The target, the hydrogenase maturation factor HypA from Neisseriales: MHEFSLCQGIIKQVAKANHERLDNVAEVSIEVGKLAGVDVESLQFWFPVVAEKMNCTMLKLNLEQVDGLARCNQCGTSFNLLNLYDPCQNCGAFSDYVIEHGRELLVKSFSLNS

The starting design, a 68-residue minibinder: KKIKIPNKETPEAKEVQLEYLYKKLLKLKKQGQKITRKDLRNLFRQFFDDIEEFERRIKIYEELFFNQ

Folding the sequences together gives this model.
């Protein structure tokens, strides 16, 4: 159900950026971070269902996944973060790091029918 | 023709991420992982730009998490 609501939000964002018009939008491109807590297969499954309900059945979703990257506050190491709760790969610090990438859940762009 | 949208995270995305983090931490606690208040605060802090909003929300998560 979260993915259903996210799809609605994505389409609403496109509409807002396109002067409340969806009939001329061909594709929307989004970034989804691996640390964002979103099942991308579920998001891709629900997107066409939601698009149809919002009267934009031709609208397609392009999805790019983003790897987690964190910088440890304790030792300064940058490391790939697979899960939000994983310790720093170098010093083992739990939670004391800054996530630089991988929490993305955003609309990047959309394309118009030509 | 591609039109770029600057700065586009939705309110729904934030709430999904917060719920995901909380549930994962609760699962780790049940599996025996020691999770301190400092840990909880550090992990949740990064989801908020506004420190006042963070302080309001984190009190709720702390109460739920540590009073189980």
């Amino acid at each position: 159900m979260h993915e259903f609501s996210l799809c609605q939000g994505i389409i609403k964002q496109v509409a807002k950026a396109n002067h409340e018009r969806l009939d001329n939008v061909a594709e929307v491109s989004i970034e989804v971070g691996k640390l964002a807590g979103v099942d991308v297969e579920s998001l891709q499954f629900w997107f066409p269902v939601v698009a149809e309900k919002m009267n934009c059945t031709m609208l397609k979703l392009n999805l790019e996944q983003v790897d987690g990257l964190a910088r440890c506050n304790q030792c300064g190491t940058s490391f790939n973060l697979l899960n939000l709760y994983d310790p720093c790969q170098n010093c083992g610090a739990f939670s004391d790091y800054v996530i630089e990438h991988g929490r993305e859940l955003l609309v990047k762009s959309f394309s118009l029918n030509s | 023709k591609k039109i770029k949208i600057p700065n586009k995270e939705t309110p729904e995305a934030k709430e999904v991420q917060l719920e995901y983090l909380y549930k994962k931490l609760l699962k780790l606690k049940k599996q025996g992982q020691k999770i301190t208040r400092k840990d909880l605060r550090n992990l949740f802090r990064q989801f908020f730009d506004d420190i006042e909003e963070f302080e309001r929300r984190i009190k709720i998560y702390e109460e739920l998490f540590f009073n189980q």

The binder's opening loop runs along the target strand from Val107 to Leu112. Its first helix lies across target His2, Ala36, Gly37, Leu84 and Tyr85, and its second meets the target between Phe94 and Arg103. All structures and binding outcomes here are computed, not measured. Each mutant is made from, and compared with, the best design so far, called the incumbent.

Q: How does Glu9Asp/Gln17Met/Leu28Phe fare?

A: It scores below the starting design and is dropped. Binder Gln17 had hydrogen-bonded to the backbone of target Arg103, which a methionine side chain cannot do, and binder Leu28 had rested on target Tyr85. The model cannot place this mutant reliably, so the cause remains open.

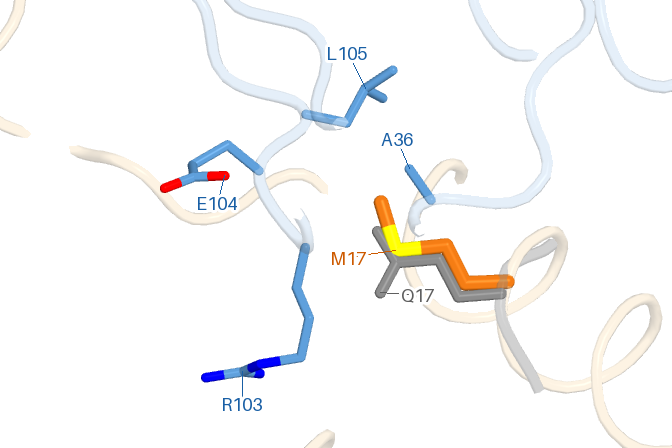
Gln17Met, with the old side chain gray, the new one orange, and target Ala36 and Arg103 to Leu105 blue. Throughout, dashed lines are the polar contacts of just the one model drawn; the description keeps to bonds found in a majority of the models.

Q: What comes of Lys2Met/Ile3Arg/Glu12Asp/Leu21Phe?

A: Predicted affinity hardly moves, and the starting design stays. Binder Arg3 keeps isoleucine's contacts with target Phe110 and Leu112 and adds a hydrogen bond to target Asn18. In the first helix, Asp12 bonds to target Ser5, and Phe21 reaches beyond target Leu84 to Tyr85, Ile99 and Arg103. More contacts need not mean a better prediction.

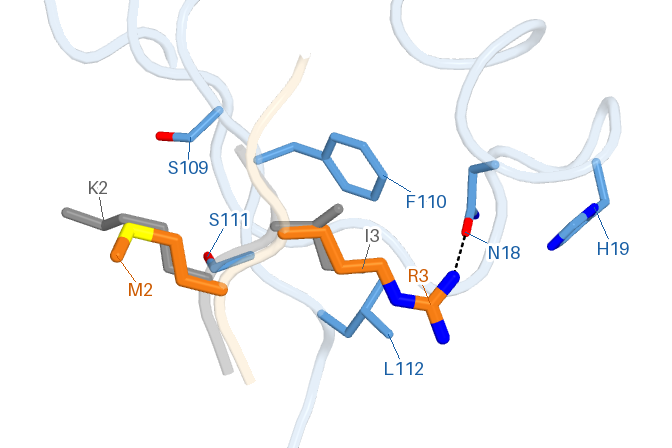
Ile3Arg and Lys2Met beside target Asn18, Ser109, Phe110 and Leu112.

Q: What does Asn7Lys do?

A: It scores about level with the starting design and is not kept. Asparagine at this loop position has no stable partner, and lysine only grazes target Leu106.

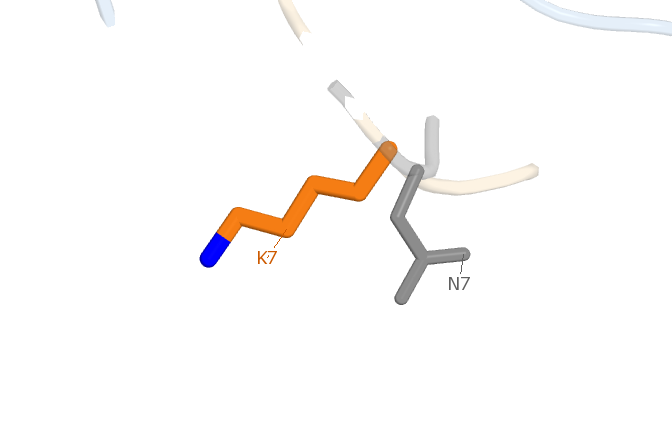
Asn7Lys, with no target residue near enough to draw.

Q: How does Lys1Gly/Gln17Asn/Lys24Ile/Gln46Asn compare?

A: It comes out far ahead in the prediction and becomes the incumbent. Binder Asn17, one carbon shorter than glutamine, keeps the hydrogen bond to the target backbone at Arg103 and adds one at Gly37. Binder Ile24 offers target Tyr85 a nonpolar neighbor in place of a charged one. Binder Asn46 still bonds to target Ile99 but lets go of Tyr97 and Val98, while Gly1 loses a backbone bond to target Leu112. A better fit at binder positions 17 and 24 is plausible, though no edit is isolated.

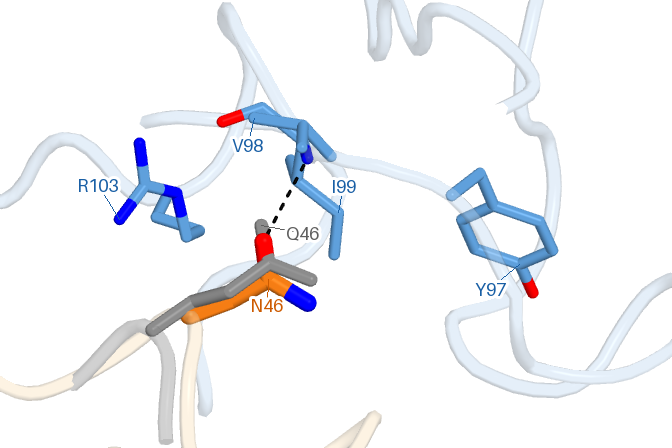
Gln46Asn among target Tyr97, Val98, Ile99 and Arg103.

Q: What follows from Ile3Glu/Ala13Val/Leu21Phe?

A: Predicted affinity decreases, so the incumbent stands. Binder Glu3 gives up isoleucine's packing against target Phe110 and Leu112, a nonpolar patch that probably suits a carboxylate poorly. Binder Val13 loses alanine's contact with target Leu105. Either could contribute, even as binder Phe21 gains contacts with target Leu35 to Gly37.

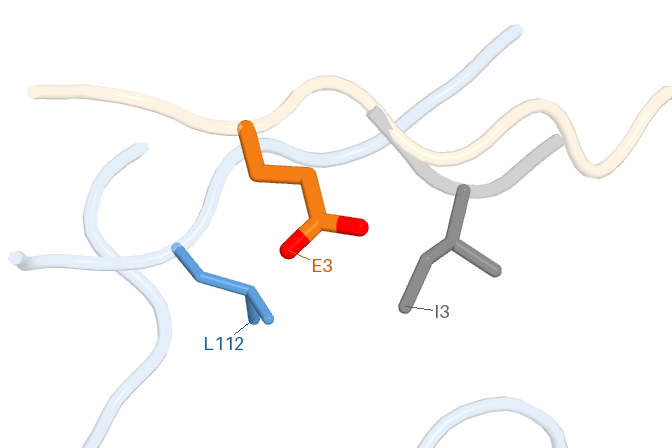
Ile3Glu near target Leu112, with the old binder laid onto the new pose.

Q: Where does Asn17Trp land?

A: Far below the incumbent in the prediction, and it is discarded. Tryptophan lies against target Ala36 and Arg103 and still bonds to the Arg103 backbone, but the bond to target Gly37 disappears, as does binder Val16's contact there. The large ring seems to prevent a close approach to this target loop.

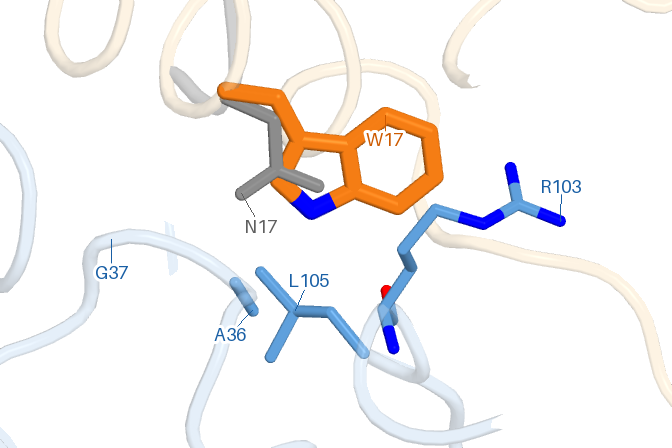
Asn17Trp with target Ala36, Gly37, Arg103 and Leu105.

Q: What does Asn7Lys do on the present incumbent?

A: It brings a predicted gain and is carried forward. Asparagine here already touches target Leu106; lysine keeps that contact and adds a salt bridge to target Glu31. The same edit made little difference earlier, which suggests that the intervening edits set the loop where the charges can meet.

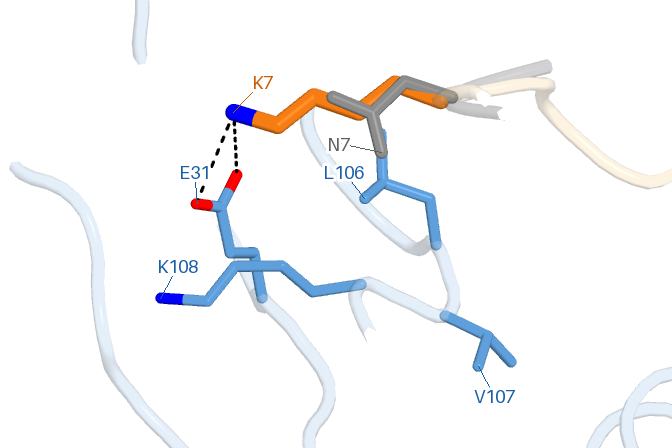
Asn7Lys with target Glu31 and Leu106 to Lys108.

Q: How does Ile5Val/Asn17Trp/Tyr20Phe/Leu21Asp fare?

A: It scores far below the incumbent and is dropped. Binder Trp17 again lacks the bond to target Gly37, and Asp21 trades nonpolar contact with target Leu84 for a salt bridge to target Arg103. Binder Val5 and Phe20 remain well packed, but Lys7 loses its salt bridge. Tryptophan, costly on its own, may explain much of this.

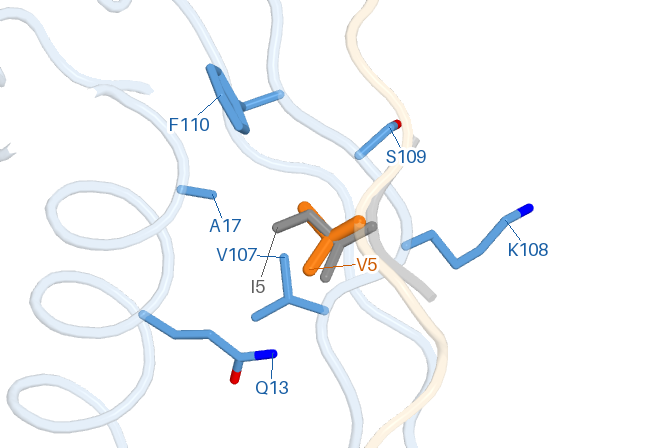
Ile5Val beside target Gln13, Ala17 and Val107 to Phe110.

Q: What is the effect of Ile3Val/Lys4Asn/Ile5Pro/Lys7Gln?

A: A predicted loss, leaving the incumbent in place. Binder Pro5, which has no backbone NH, loses the backbone bond to target Lys108 and touches only target Phe110. Neutral Gln7 cannot form the salt bridge to target Glu31. These are the likelier causes, since binder positions 3 and 4 keep their contacts.

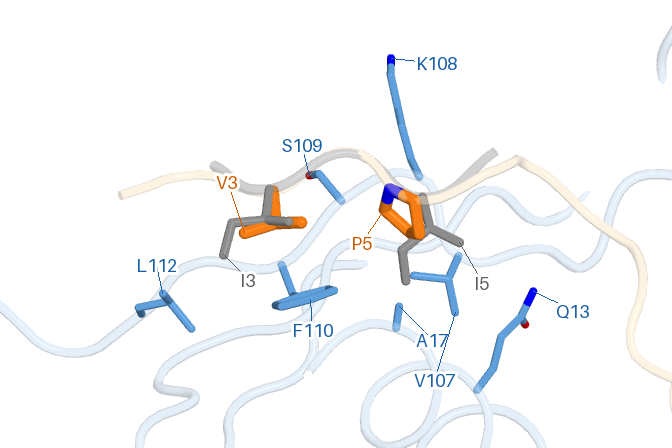
Ile5Pro and Ile3Val along target Val107 to Phe110 and Leu112.

Q: What happens with Asn42Phe?

A: Predicted affinity decreases sharply, and the edit is rejected. In the second helix, asparagine hydrogen-bonds to target Ser95; phenylalanine only leans on Ser95 and neighboring Asp96. Binder Leu21 and Leu43 also lose touch with target Leu84 and Tyr97, respectively. A bulky ring on this polar loop may unsettle the surrounding packing.

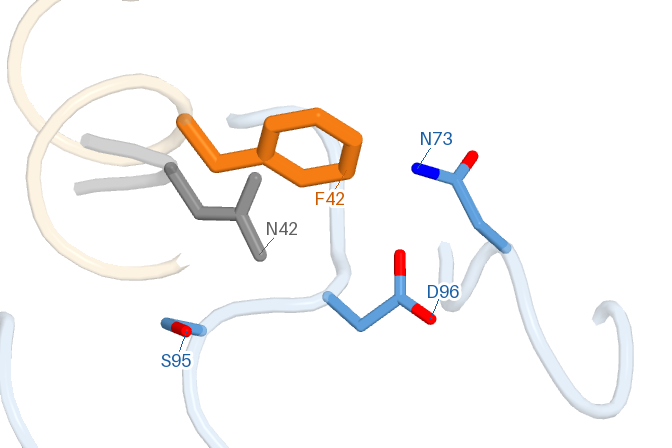
Asn42Phe near target Asn73, Ser95 and Asp96.

Q: How does Ile51Glu compare?

A: The prediction is essentially unchanged, and the incumbent stays. Neither side chain at this third-helix position makes lasting contact with the target.

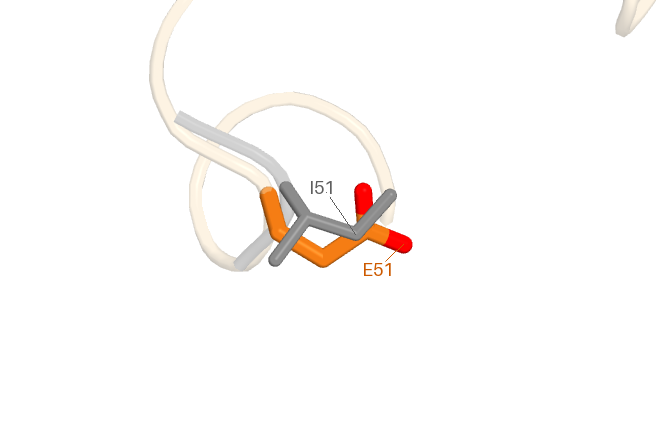
Ile51Glu, with no target residue within drawing distance.

Q: What comes of Ile3Phe/Leu28Pro/Asp39Ser/Phe47Tyr?

A: It roughly ties with the incumbent and is not adopted. Binder Phe3 preserves isoleucine's contacts. Pro28 leaves target Tyr85, Tyr47 leaves target Leu84, and binder positions 39 and 42 both lose hydrogen bonds to target Ser95. New contacts at the binder's N-terminus may compensate, or the lost ones may matter little.

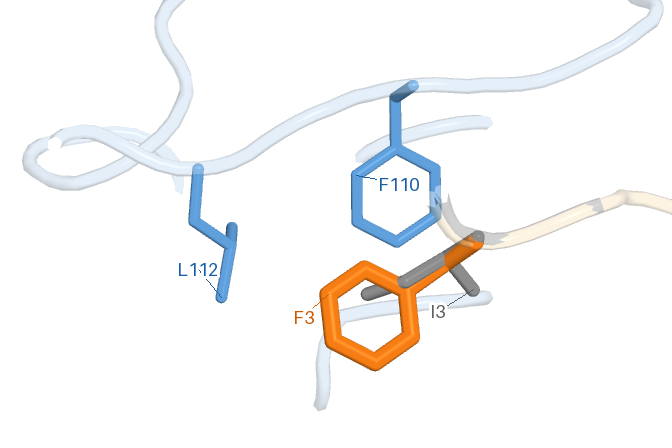
Ile3Phe against target Phe110 and Leu112.

Q: What follows from Pro6Glu/Glu9Gln/Thr10Ser?

A: Predicted affinity increases, making this mutant the incumbent. Binder Glu9 had no consistent partner, whereas Gln9 hydrogen-bonds to the target backbone at Arg103 and Leu105 and rests on Leu106. An amide can donate hydrogen bonds that a carboxylate cannot. Binder Glu6 and Ser10 merely brush the target, so Gln9 is the likeliest contributor, though removing proline could also reshape the loop.

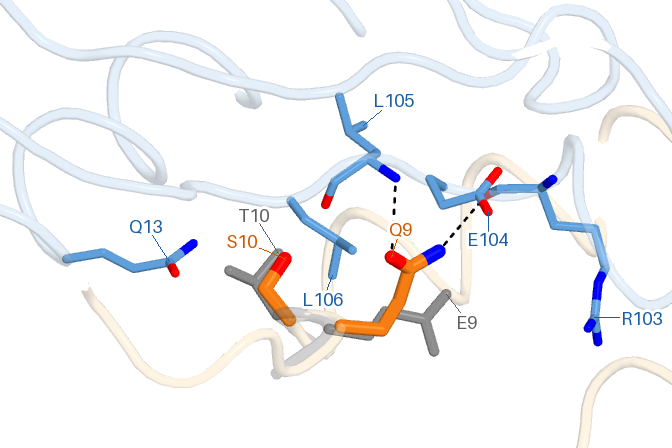
Glu9Gln and Thr10Ser with target Gln13 and Arg103 to Leu106.

Q: Where does Ile5Leu/Ala13Met/Tyr20His/Asn42Gly land?

A: It comes out far behind in the prediction and is set aside. Binder Leu5 and Met13 retain their predecessors' contacts. His20, however, loses tyrosine's packing with target Leu35 and Leu84, and Gly42 has no side chain to bond with target Ser95. Glycine may also weaken the helix, but these effects cannot be separated.

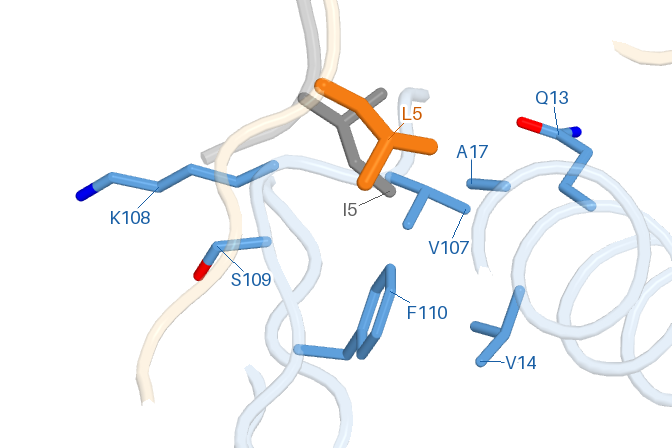
Ile5Leu among target Ala17, Val107, Ser109 and Phe110.

Q: What does Asn46Trp do?

A: It causes a large predicted loss and is not kept. In this incumbent, binder Asn46 bonds to the target backbone at both Tyr97 and Ile99. Tryptophan keeps the packing but drops the Ile99 bond, and binder Gln9 loses its bond to target Leu105. A compact amide, both donor and acceptor, probably matches this strand better.

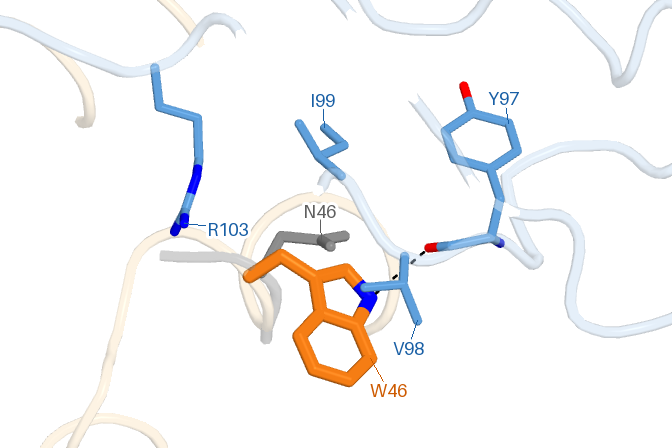
Asn46Trp beside target Tyr97 to Ile99 and Arg103.

Q: How does Glu12Thr fare?

A: It scores about the same as the incumbent, which remains. Threonine in the first helix settles against target Leu6, which glutamate only skimmed, but the contact apparently adds little.

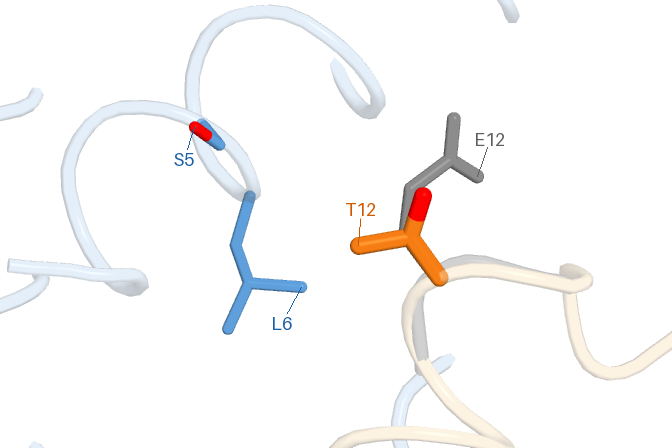
Glu12Thr next to target Ser5 and Leu6.

Q: What happens with Asn17Tyr/Ile24Met/Asn42Lys/Phe47Ile?

A: By the model it is far less likely to bind, so it is dropped. Binder Tyr17 loses asparagine's bonds to the target backbone, now at Ala36 and Arg103. Met24 loses target Tyr85, and Ile47 abandons phenylalanine's contacts with target Leu84, Ile99 and Arg103. Binder Lys42 exchanges the bond to target Ser95 for a salt bridge with target Asp96. Any of these could contribute.

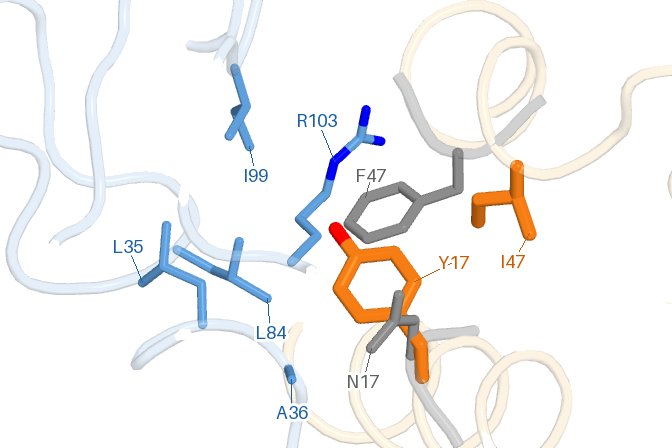
Asn17Tyr and Phe47Ile with target Ala36, Leu84, Ile99 and Arg103.

Q: How does Gly1Lys/Asn17Asp/Asn46Gln compare?

A: It scores far below the incumbent and is rejected. No dependable pose emerges, so contacts cannot explain the result. Two edits restore starting residues, while aspartate at binder position 17 keeps asparagine's size but cannot donate hydrogen bonds to the target backbone, a possible cause.

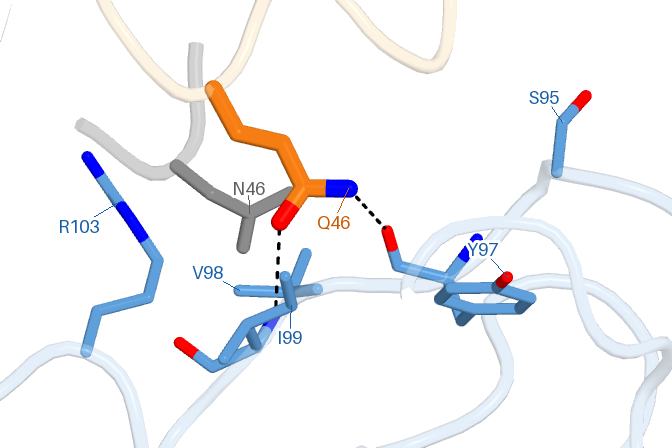
Asn46Gln near target Ser95, Tyr97 to Ile99 and Arg103.

The best design overall carries Lys1Gly/Pro6Glu/Asn7Lys/Glu9Gln/Thr10Ser/Gln17Asn/Lys24Ile/Gln46Asn. It scores far above the start, with a confidently predicted interface, and its sequence is: GKIKIEKKQSPEAKEVNLEYLYKILLKLKKQGQKITRKDLRNLFRNFFDDIEEFERRIKIYEELFFNQ

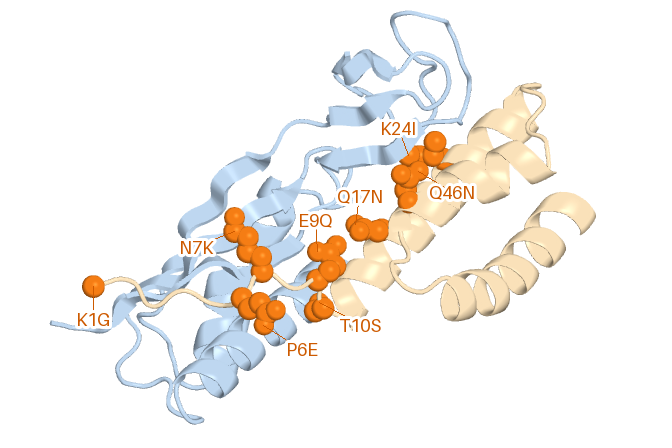
The final complex, with the target pale blue, the binder pale orange and the changed side chains as orange spheres.

Against this target, the predictions favor amides that reach exposed backbone: binder Asn17 near target Ala36 and Arg103, Asn46 along target Tyr97 to Ile99, and probably Gln9 near target Leu105. They also favor Asn42 facing target Ser95, and Lys7 when it can reach target Glu31.

Nonpolar packing surrounds these, though its support comes only from combined edits. Binder Ile5 covers target Val107 and Phe110 while pairing backbones with that strand, and binder Tyr20, Leu21, Ile24 and Phe47 gather around target Leu84. Binder positions 12 and 51 look tolerant, and position 3 accepts arginine or phenylalanine.

The clearest things to avoid are large aromatic side chains at binder positions 17, 42 and 46, each a large predicted loss alone. Less certainly, the predictions disfavor proline at 5, glycine or lysine at 42, and acidic residues at 3, 17 and 21.